# Interface replacements in a minibinder against a TIGR02444 family protein

The target is a TIGR02444 family protein from Pseudoalteromonas.

Target sequence: MPNSINSATFWQFSLKFYSDSKVAETLLHWQNHHHKNVNVCLLLLYLNQQHFELSSSHLTELINTLGPFNLTFTQPLRTLRIQLKQHSDLPHYQAMRTQLLATELQFEQQEQQLLIDKLIEFKLGSTSTPDNLSLYINKDLQCAKTDLNQTLLQLKQSAE

Starting binder sequence: SKELVEGFIRFLRKLAKAKNEEEGLIVIFLEINDSGEDLMEALKQAKPLFDGEEAPDSADGKEIQSLFAEIKKNNPPIFETLKKMANQ

Folding the sequences together gives this model.
């Protein structure tokens, strides 16, 4: 696996990419309404930028390695945070929100580590224009993919 | 609304404490995940401040203007990120 593919560079990519409001809106919409994991989407886009191609069986392995942690820890924590927002006038709300968001951040980084640990077991094909996101995203979601690809190009150009 | 402005000030206070671009991006990431629609609305309303216009003559407006200046001075990449978000 190339030195450029690791948890640190994946995290840095994710933070920069997610700071684009169209990206964030799309990925959150997919997460909240279409059961798509944002970290899986980010990984697939990261691999597009790195010119690596996954197979359908690779994607299945990635989802399987991630699923137990996501279902047991990340989703319940996120649900709790959303429920707590309905009580935002509680005296301790801001302190509790801060701790929940900090914990959620750690869970997101743990999910990325699980994905990278599985990914390094693969023998990946290389191609100039991979489209890994199409393995995960249904036809009815693909119209937003063009915007994500344009943001990837802009991010790559800003890096040099 | 008052809740929107108060939430935005709390966000800006956290962001002003970020010592580098990565810390600032983490603050933005978390705010998007928790209150992204409110964040985008607040940034759109604050768009004139990125263009150098003065904030409203109120305690909240003065605090927002002060926090913008602090972020721009101490963390220019994050200020540019906020500006890009406001223009989308």
């Amino acid at each position: 696996m190339p030195n450029s593919i690791n948890s640190a560079t994946f995290w840095q990519f994710s933070l920069k990419f997610y700071s684009d409001s169209k990206v964030a809106e799309t990925l959150l919409h997919w997460q909240n309404h279409h059961h798509k994991n944002v970290n899986v989407c980010l990984l697939l886009l990261y691999l597009n930028q790195q010119h690596f191609e996954l197979s359908s069986s690779h994607l299945t392995e990635l989802i399987n390695t991630l699923g137990p942690f996501n279902l047991t820890f990340t989703q319940p924590l996120r649900t709790l945070r959303i429920q707590l927002k309905q009580h935002s006038d509680l005296p301790h709300y801001q302190a509790m929100r801060t701790q929940l968001l900090a914990t959620e951040l750690q869970f997101e980084q743990q999910e990325q580590q699980l994905l990278i640990d599985k990914l390094i077991e693969f023998k990946l094909g290389s191609t100039s224009t991979p489209d890994n996101l199409s393995l995960y995203i249904n036809k009815d979601l693909q119209c937003a993919k063009t915007d994500l690809n344009q943001t990837l190009l802009q991010l790559k150009q800003s890096a040099e | 609304s008052k809740e929107l402005v108060e939430g935005f000030i709390r966000f800006l206070r956290k962001l002003a404490k970020a010592k580098n671009e990565e810390e600032g991006l983490i603050v933005i990431f978390l705010e998007i995940n928790d209150s992204g629609e409110d964040l985008m609305e607040a940034l759109k309303q604050a768009k004139p401040l990125f263009d150098g216009e003065e904030a409203p003559d109120s305690a909240d407006g003065k605090e927002i203007q002060s926090l913008f200046a602090e972020i721009k001075k101490n963390n220019p990449p994050i200020f540019e990120t906020l500006k890009k978000m406001a223009n989308q």

All structures and effects on binding described here come from computational prediction, not from measurement.

## Helix 2 of the binder

The first candidate carries D34Y. Binder D34 forms salt bridges with target R81 and R97, lies against K85, R97 and L101, and makes a backbone hydrogen bond with K85. The candidate scores far below the starting design, which remains the parent. Tyrosine keeps the backbone bond and gains a hydrogen bond to target Y93, but the salt bridges disappear. A neutral ring is probably a poor substitute for a carboxylate among these basic side chains.

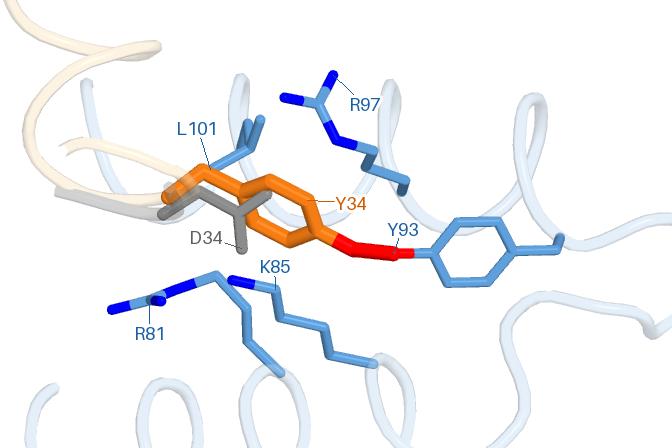
D34Y near target R81, K85, Y93, R97 and L101, with the old side chain in gray, the new one in orange and target residues in blue. Each close-up shows one of several predicted models, with close polar atoms joined by dashes; the discussion ignores those that don't recur across predictions.

E31M replaces another acidic binder residue paired with target R97. Predicted affinity is essentially unchanged, and the parent is kept. Methionine only grazes R97, so this salt bridge seems dispensable, perhaps because binder D34 also engages that arginine.

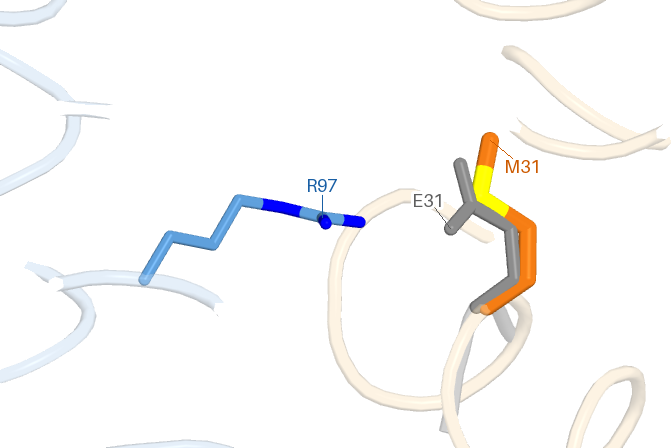
E31M beside target R97.

I32V shortens a binder side chain that rests on target Y18 and A24. The candidate scores level with the parent and is not retained. Valine still reaches Y18 but loses A24, a contact that appears to contribute little by itself.

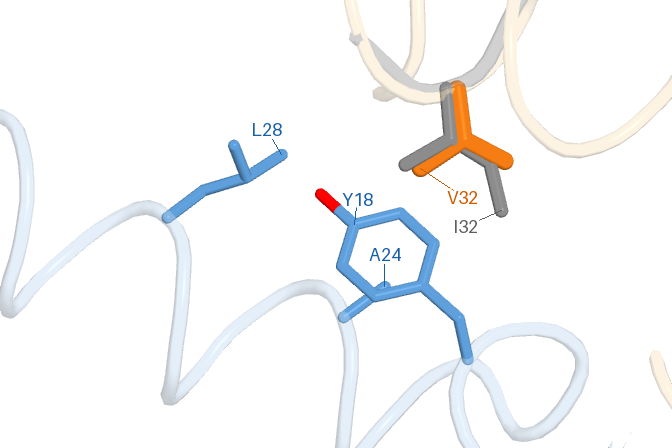
I32V with target Y18, A24 and L28.

Binder N33 lies against target Y18 and hydrogen-bonds to it. Its replacement, N33R, is computed to be unfavorable. Arginine leaves Y18, contacts L101 and forms salt bridges with E104 and E108, but it also meets the positive charge of target R81. Repulsion or the longer side chain's bulk may outweigh the new pairings.

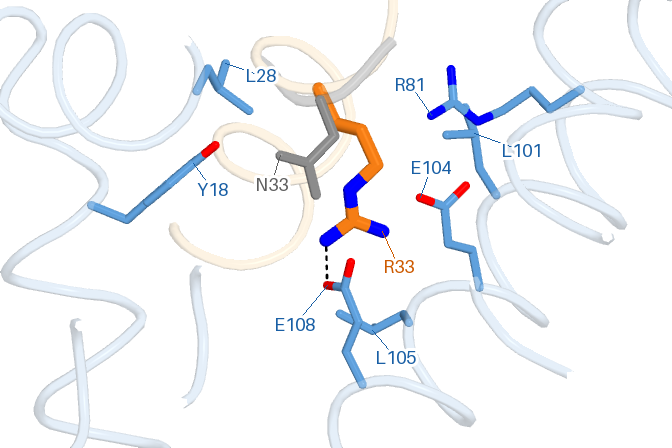
N33R among target Y18, R81, L101, E104 and E108.

E22A truncates a binder glutamate that only brushes target W11, Q12 and L15. Predicted affinity falls. Alanine retains a marginal contact with L15, and binder F29 loses touch with target E108. These small changes do not readily explain the result.

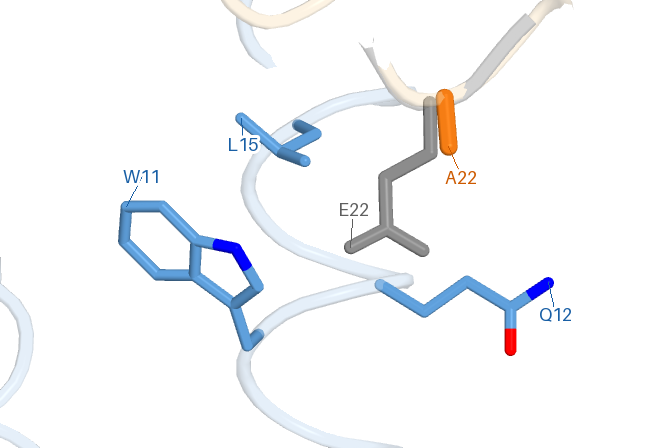
E22A near target W11, Q12 and L15.

N33T returns to the binder asparagine bonded to target Y18. The score is about the same, and the parent stands. Threonine gives up Y18 and rests on L101 instead. The hydrogen bond thus seems optional, suggesting that arginine suffered more from its charge or size than from losing that bond.

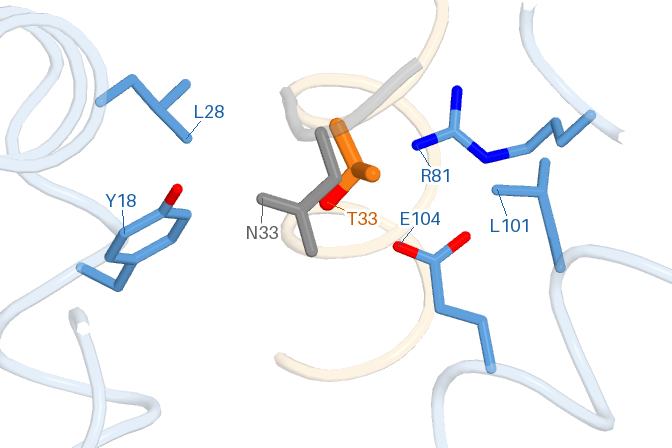
N33T with target Y18, R81 and L101.

L30Q puts an amide in place of a binder leucine that lies on target L101 and L105. This candidate is superior by the score and becomes the parent. Glutamine loses L105 but stays against L101 and hydrogen-bonds to its backbone, while binder S35 gains a hydrogen bond to target K85. The likely advantage is a side chain long enough to cover a leucine, with a polar tip that reaches the main chain.

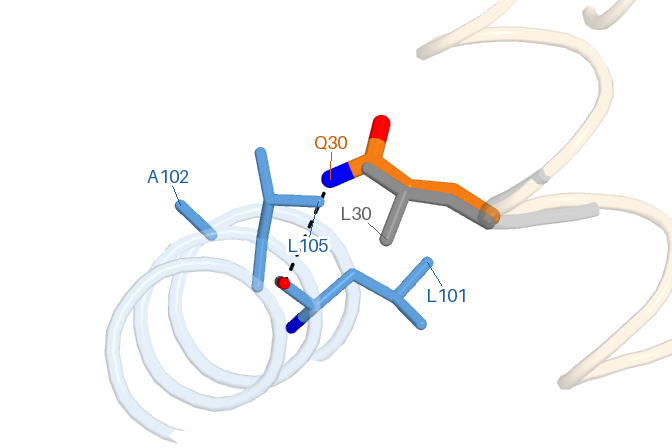
L30Q against target L101, A102 and L105.

E21R reverses the charge of a binder residue that forms a salt bridge with target K16. The replacement is expected to reduce affinity and is discarded. Arginine still lies against K16, so an attractive pair becomes a repulsive one, the probable cause of the decline.

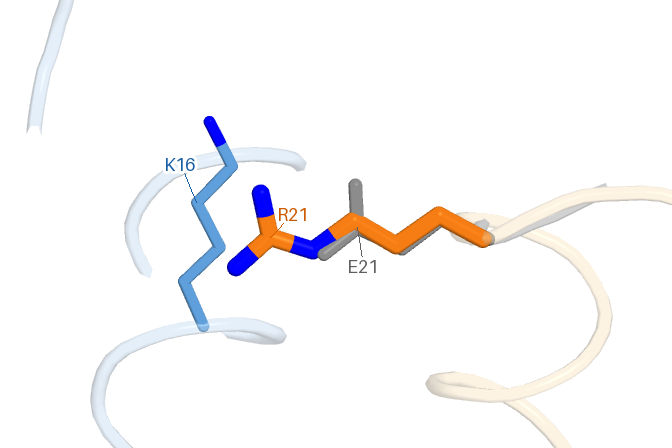
E21R beside target K16.

## Helix 5 and the end of helix 2

In helix 5, K84H replaces a binder lysine that makes only glancing contact with target Q154. The computed effect is neutral, and the lysine stays. Histidine hydrogen-bonds to target D20, and binder M85 and Q88 gain contacts around S19 and S21. Added contacts at this edge evidently need not raise the score.

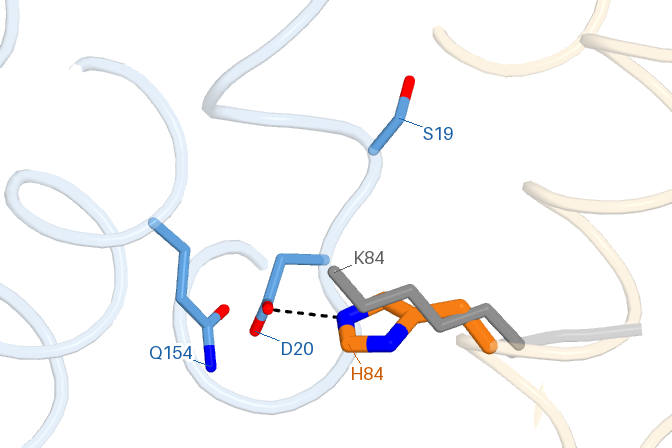
K84H with target S19, D20 and Q154.

D34E lengthens by one methylene the binder aspartate that bridges target R81 and R97. The candidate is inferior to the parent by the score. Glutamate keeps the backbone bond to K85 and forms salt bridges with K85 and R97, but no longer with R81. Negative charge alone seems insufficient, and the shorter aspartate probably places it better between the arginines.

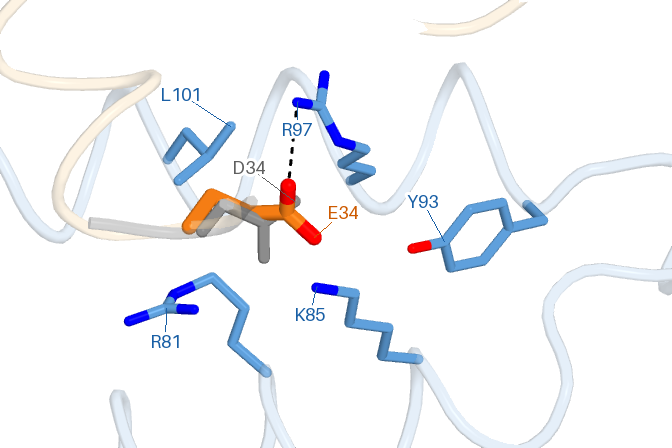
D34E among target R81, K85, R97 and L101.

I32Y introduces a large aromatic residue where the binder isoleucine touches target Y18 and A24. Predicted affinity hardly moves, and the parent is unchanged. Tyrosine contacts A24 and L28 and hydrogen-bonds to the S21 backbone, but leaves Y18. Binder F29 also loses target L15 and E108, so gains and losses may cancel.

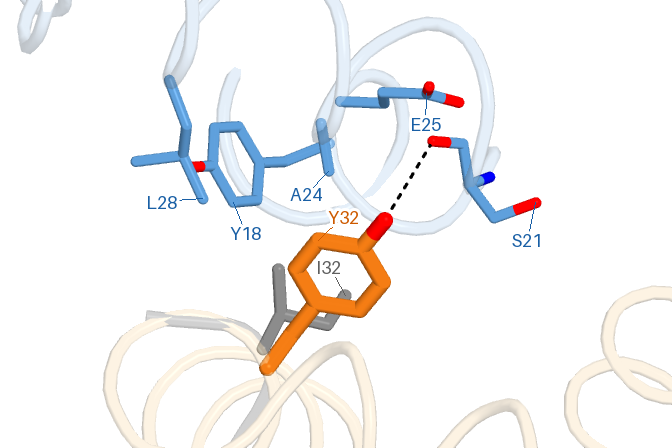
I32Y with target Y18, S21, A24 and L28.

D34Y is next tested in the parent carrying L30Q, where the aspartate still pairs with target R81 and R97. The candidate scores far below that parent. This time tyrosine hydrogen-bonds to target E104 and loses contact with R97. A large penalty in two different arrangements points to the missing salt bridges as the common cause, possibly compounded by bulk.

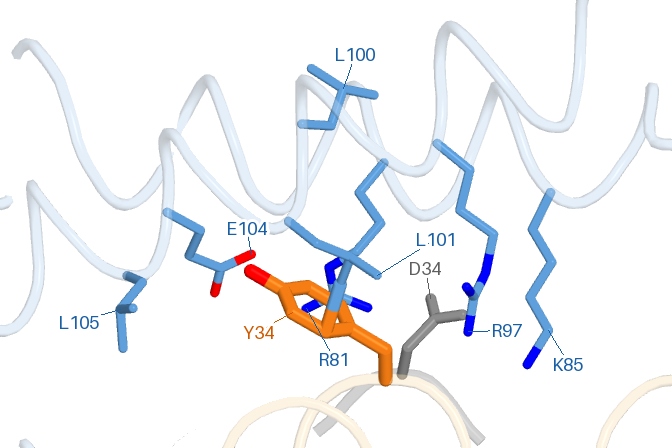
D34Y with target R81, K85, R97, L101 and E104.

I32H places an imidazole at the binder position facing target Y18 and A24. The replacement is computed to be favorable and joins L30Q in the parent. Histidine preserves both contacts and adds S21, while binder E22 settles against target L15 and binder S35 loses its bond to K85. Valine and tyrosine each gave up an original contact, so the intermediate size of histidine may fit this partly polar surface best.

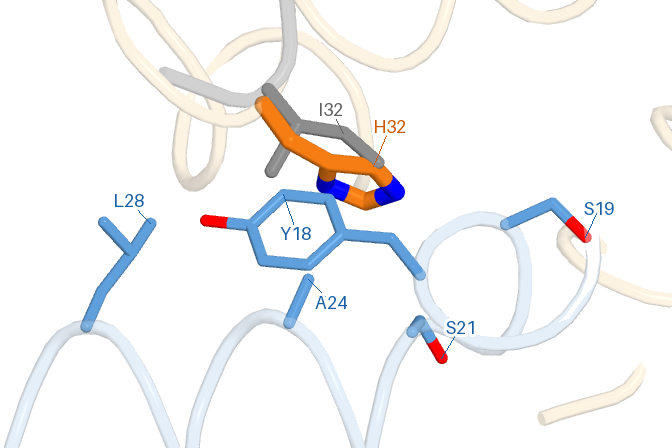
I32H against target Y18, S19, S21 and A24.

## The junction of helices 2 and 3

S35N alters a binder loop residue that now lies only loosely near target K85 and R97. It scores on a par with the parent and is not adopted. Asparagine forms a hydrogen bond to K85, which may be worth little because water competes for such polar groups.

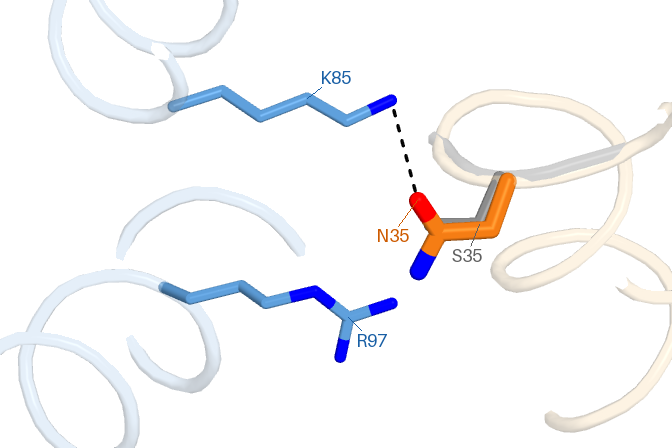
S35N near target K85 and R97.

The next candidate combines S35N+G36F+M85Q. In the parent, S35 is close to target K85 and R97, G36 at the start of helix 3 has no consistent target contact, and M85 in helix 5 grazes S19. Predicted affinity rises, and all three replacements are carried forward.

Binder N35 again bonds to target K85, F36 spreads across S21, A24, E25 and L28, and Q85 lies against S21 while hydrogen-bonding to the S19 backbone. Binder I28 and H32 also gain contact with S19, and H32 bonds to the Y18 backbone, although H32 loses S21 and binder I26 loses L105. Since S35N alone was neutral, the benefit plausibly involves the surface covered by F36, the backbone bond from Q85, or both. Neither is tested alone.

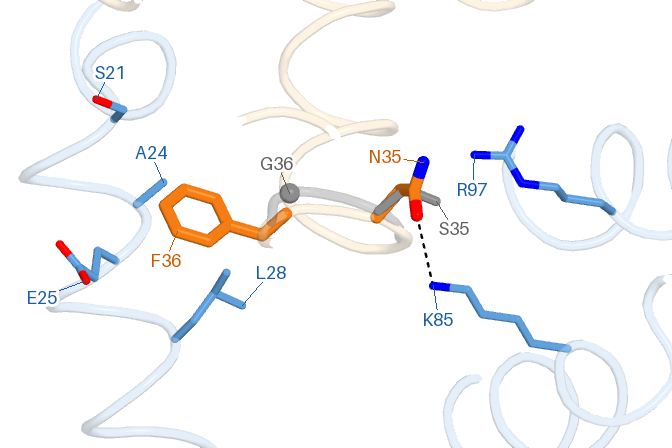
G36F and S35N with target S21, A24, E25, L28, K85 and R97.

## Helices 1 and 2

R10T shortens a binder arginine in helix 1 that rests on target Q94. The computed difference is negligible, and the arginine is kept. Threonine scarcely reaches Q94, suggesting that this contact is peripheral.

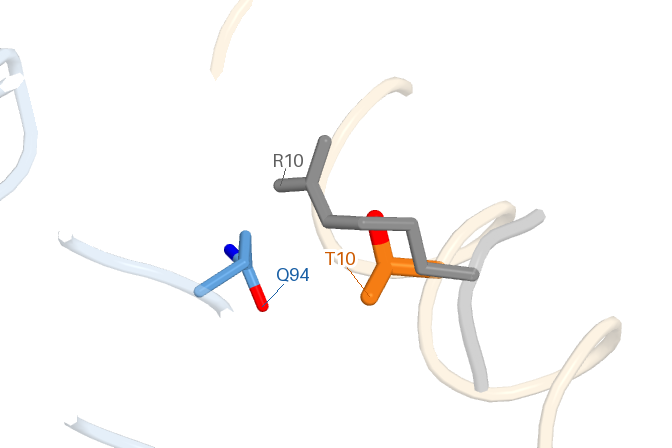
R10T beside target Q94.

I26W+F29M+N33I changes successive turns of binder helix 2. In the parent, I26 touches target L15, F29 sits among W11, L15, Y18, L105 and E108, and N33 hydrogen-bonds to Y18. The combination is expected to reduce affinity and is not carried forward. W26 contacts W11 and L105 in place of L15, M29 keeps the phenylalanine's partners except E108, and I33 moves to L105. The hydrogen bonds from binder N33 to Y18, Q30 to the L101 backbone and N35 to K85 are all lost. Hydrophobic repacking may have displaced these polar contacts, but no single replacement can be blamed.

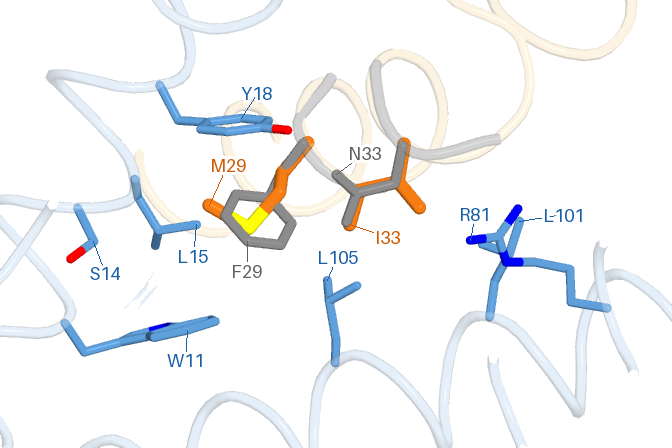
F29M and N33I among target W11, L15, Y18, L101 and L105.

## The whole interface

The best design overall carries L30Q+I32H+S35N+G36F+M85Q. It scores far above the starting design, and its interface is predicted with confidence.

Final binder sequence: SKELVEGFIRFLRKLAKAKNEEEGLIVIFQEHNDNFEDLMEALKQAKPLFDGEEAPDSADGKEIQSLFAEIKKNNPPIFETLKKQANQ

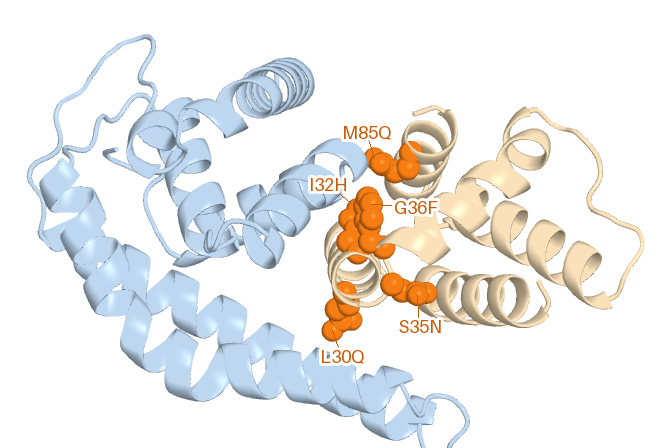
The final complex, with the target in pale blue, the binder in pale orange and side chains that differ from the start as orange spheres.

The predictions favor a binder helix that covers the target's hydrophobic surface at W11, L15, Y18, L101 and L105, with acidic residues facing the basic groups on either side. Binder position 34 is the most sensitive of those tested and favors aspartate between target R81 and R97. Position 21 favors glutamate over arginine opposite target K16, and glutamate at 22 is preferred to alanine for reasons that remain unclear. Binder L25, I26 and F29 supply hydrophobic contact throughout the retained designs, though none is varied alone.

The computed gains come from glutamine at binder position 30, reaching the target L101 backbone, and histidine at 32, fitted against Y18 and A24. A further gain comes jointly from asparagine at 35, phenylalanine at 36 over target A24 and L28, and glutamine at 85 near S19. Position 33 accepts a small polar residue, and positions 10, 31 and 84 tolerate the replacements tried.

The predictions argue against tyrosine or the longer glutamate at binder position 34, arginine facing target K16 or R81, and the combined hydrophobic remodeling of positions 26, 29 and 33.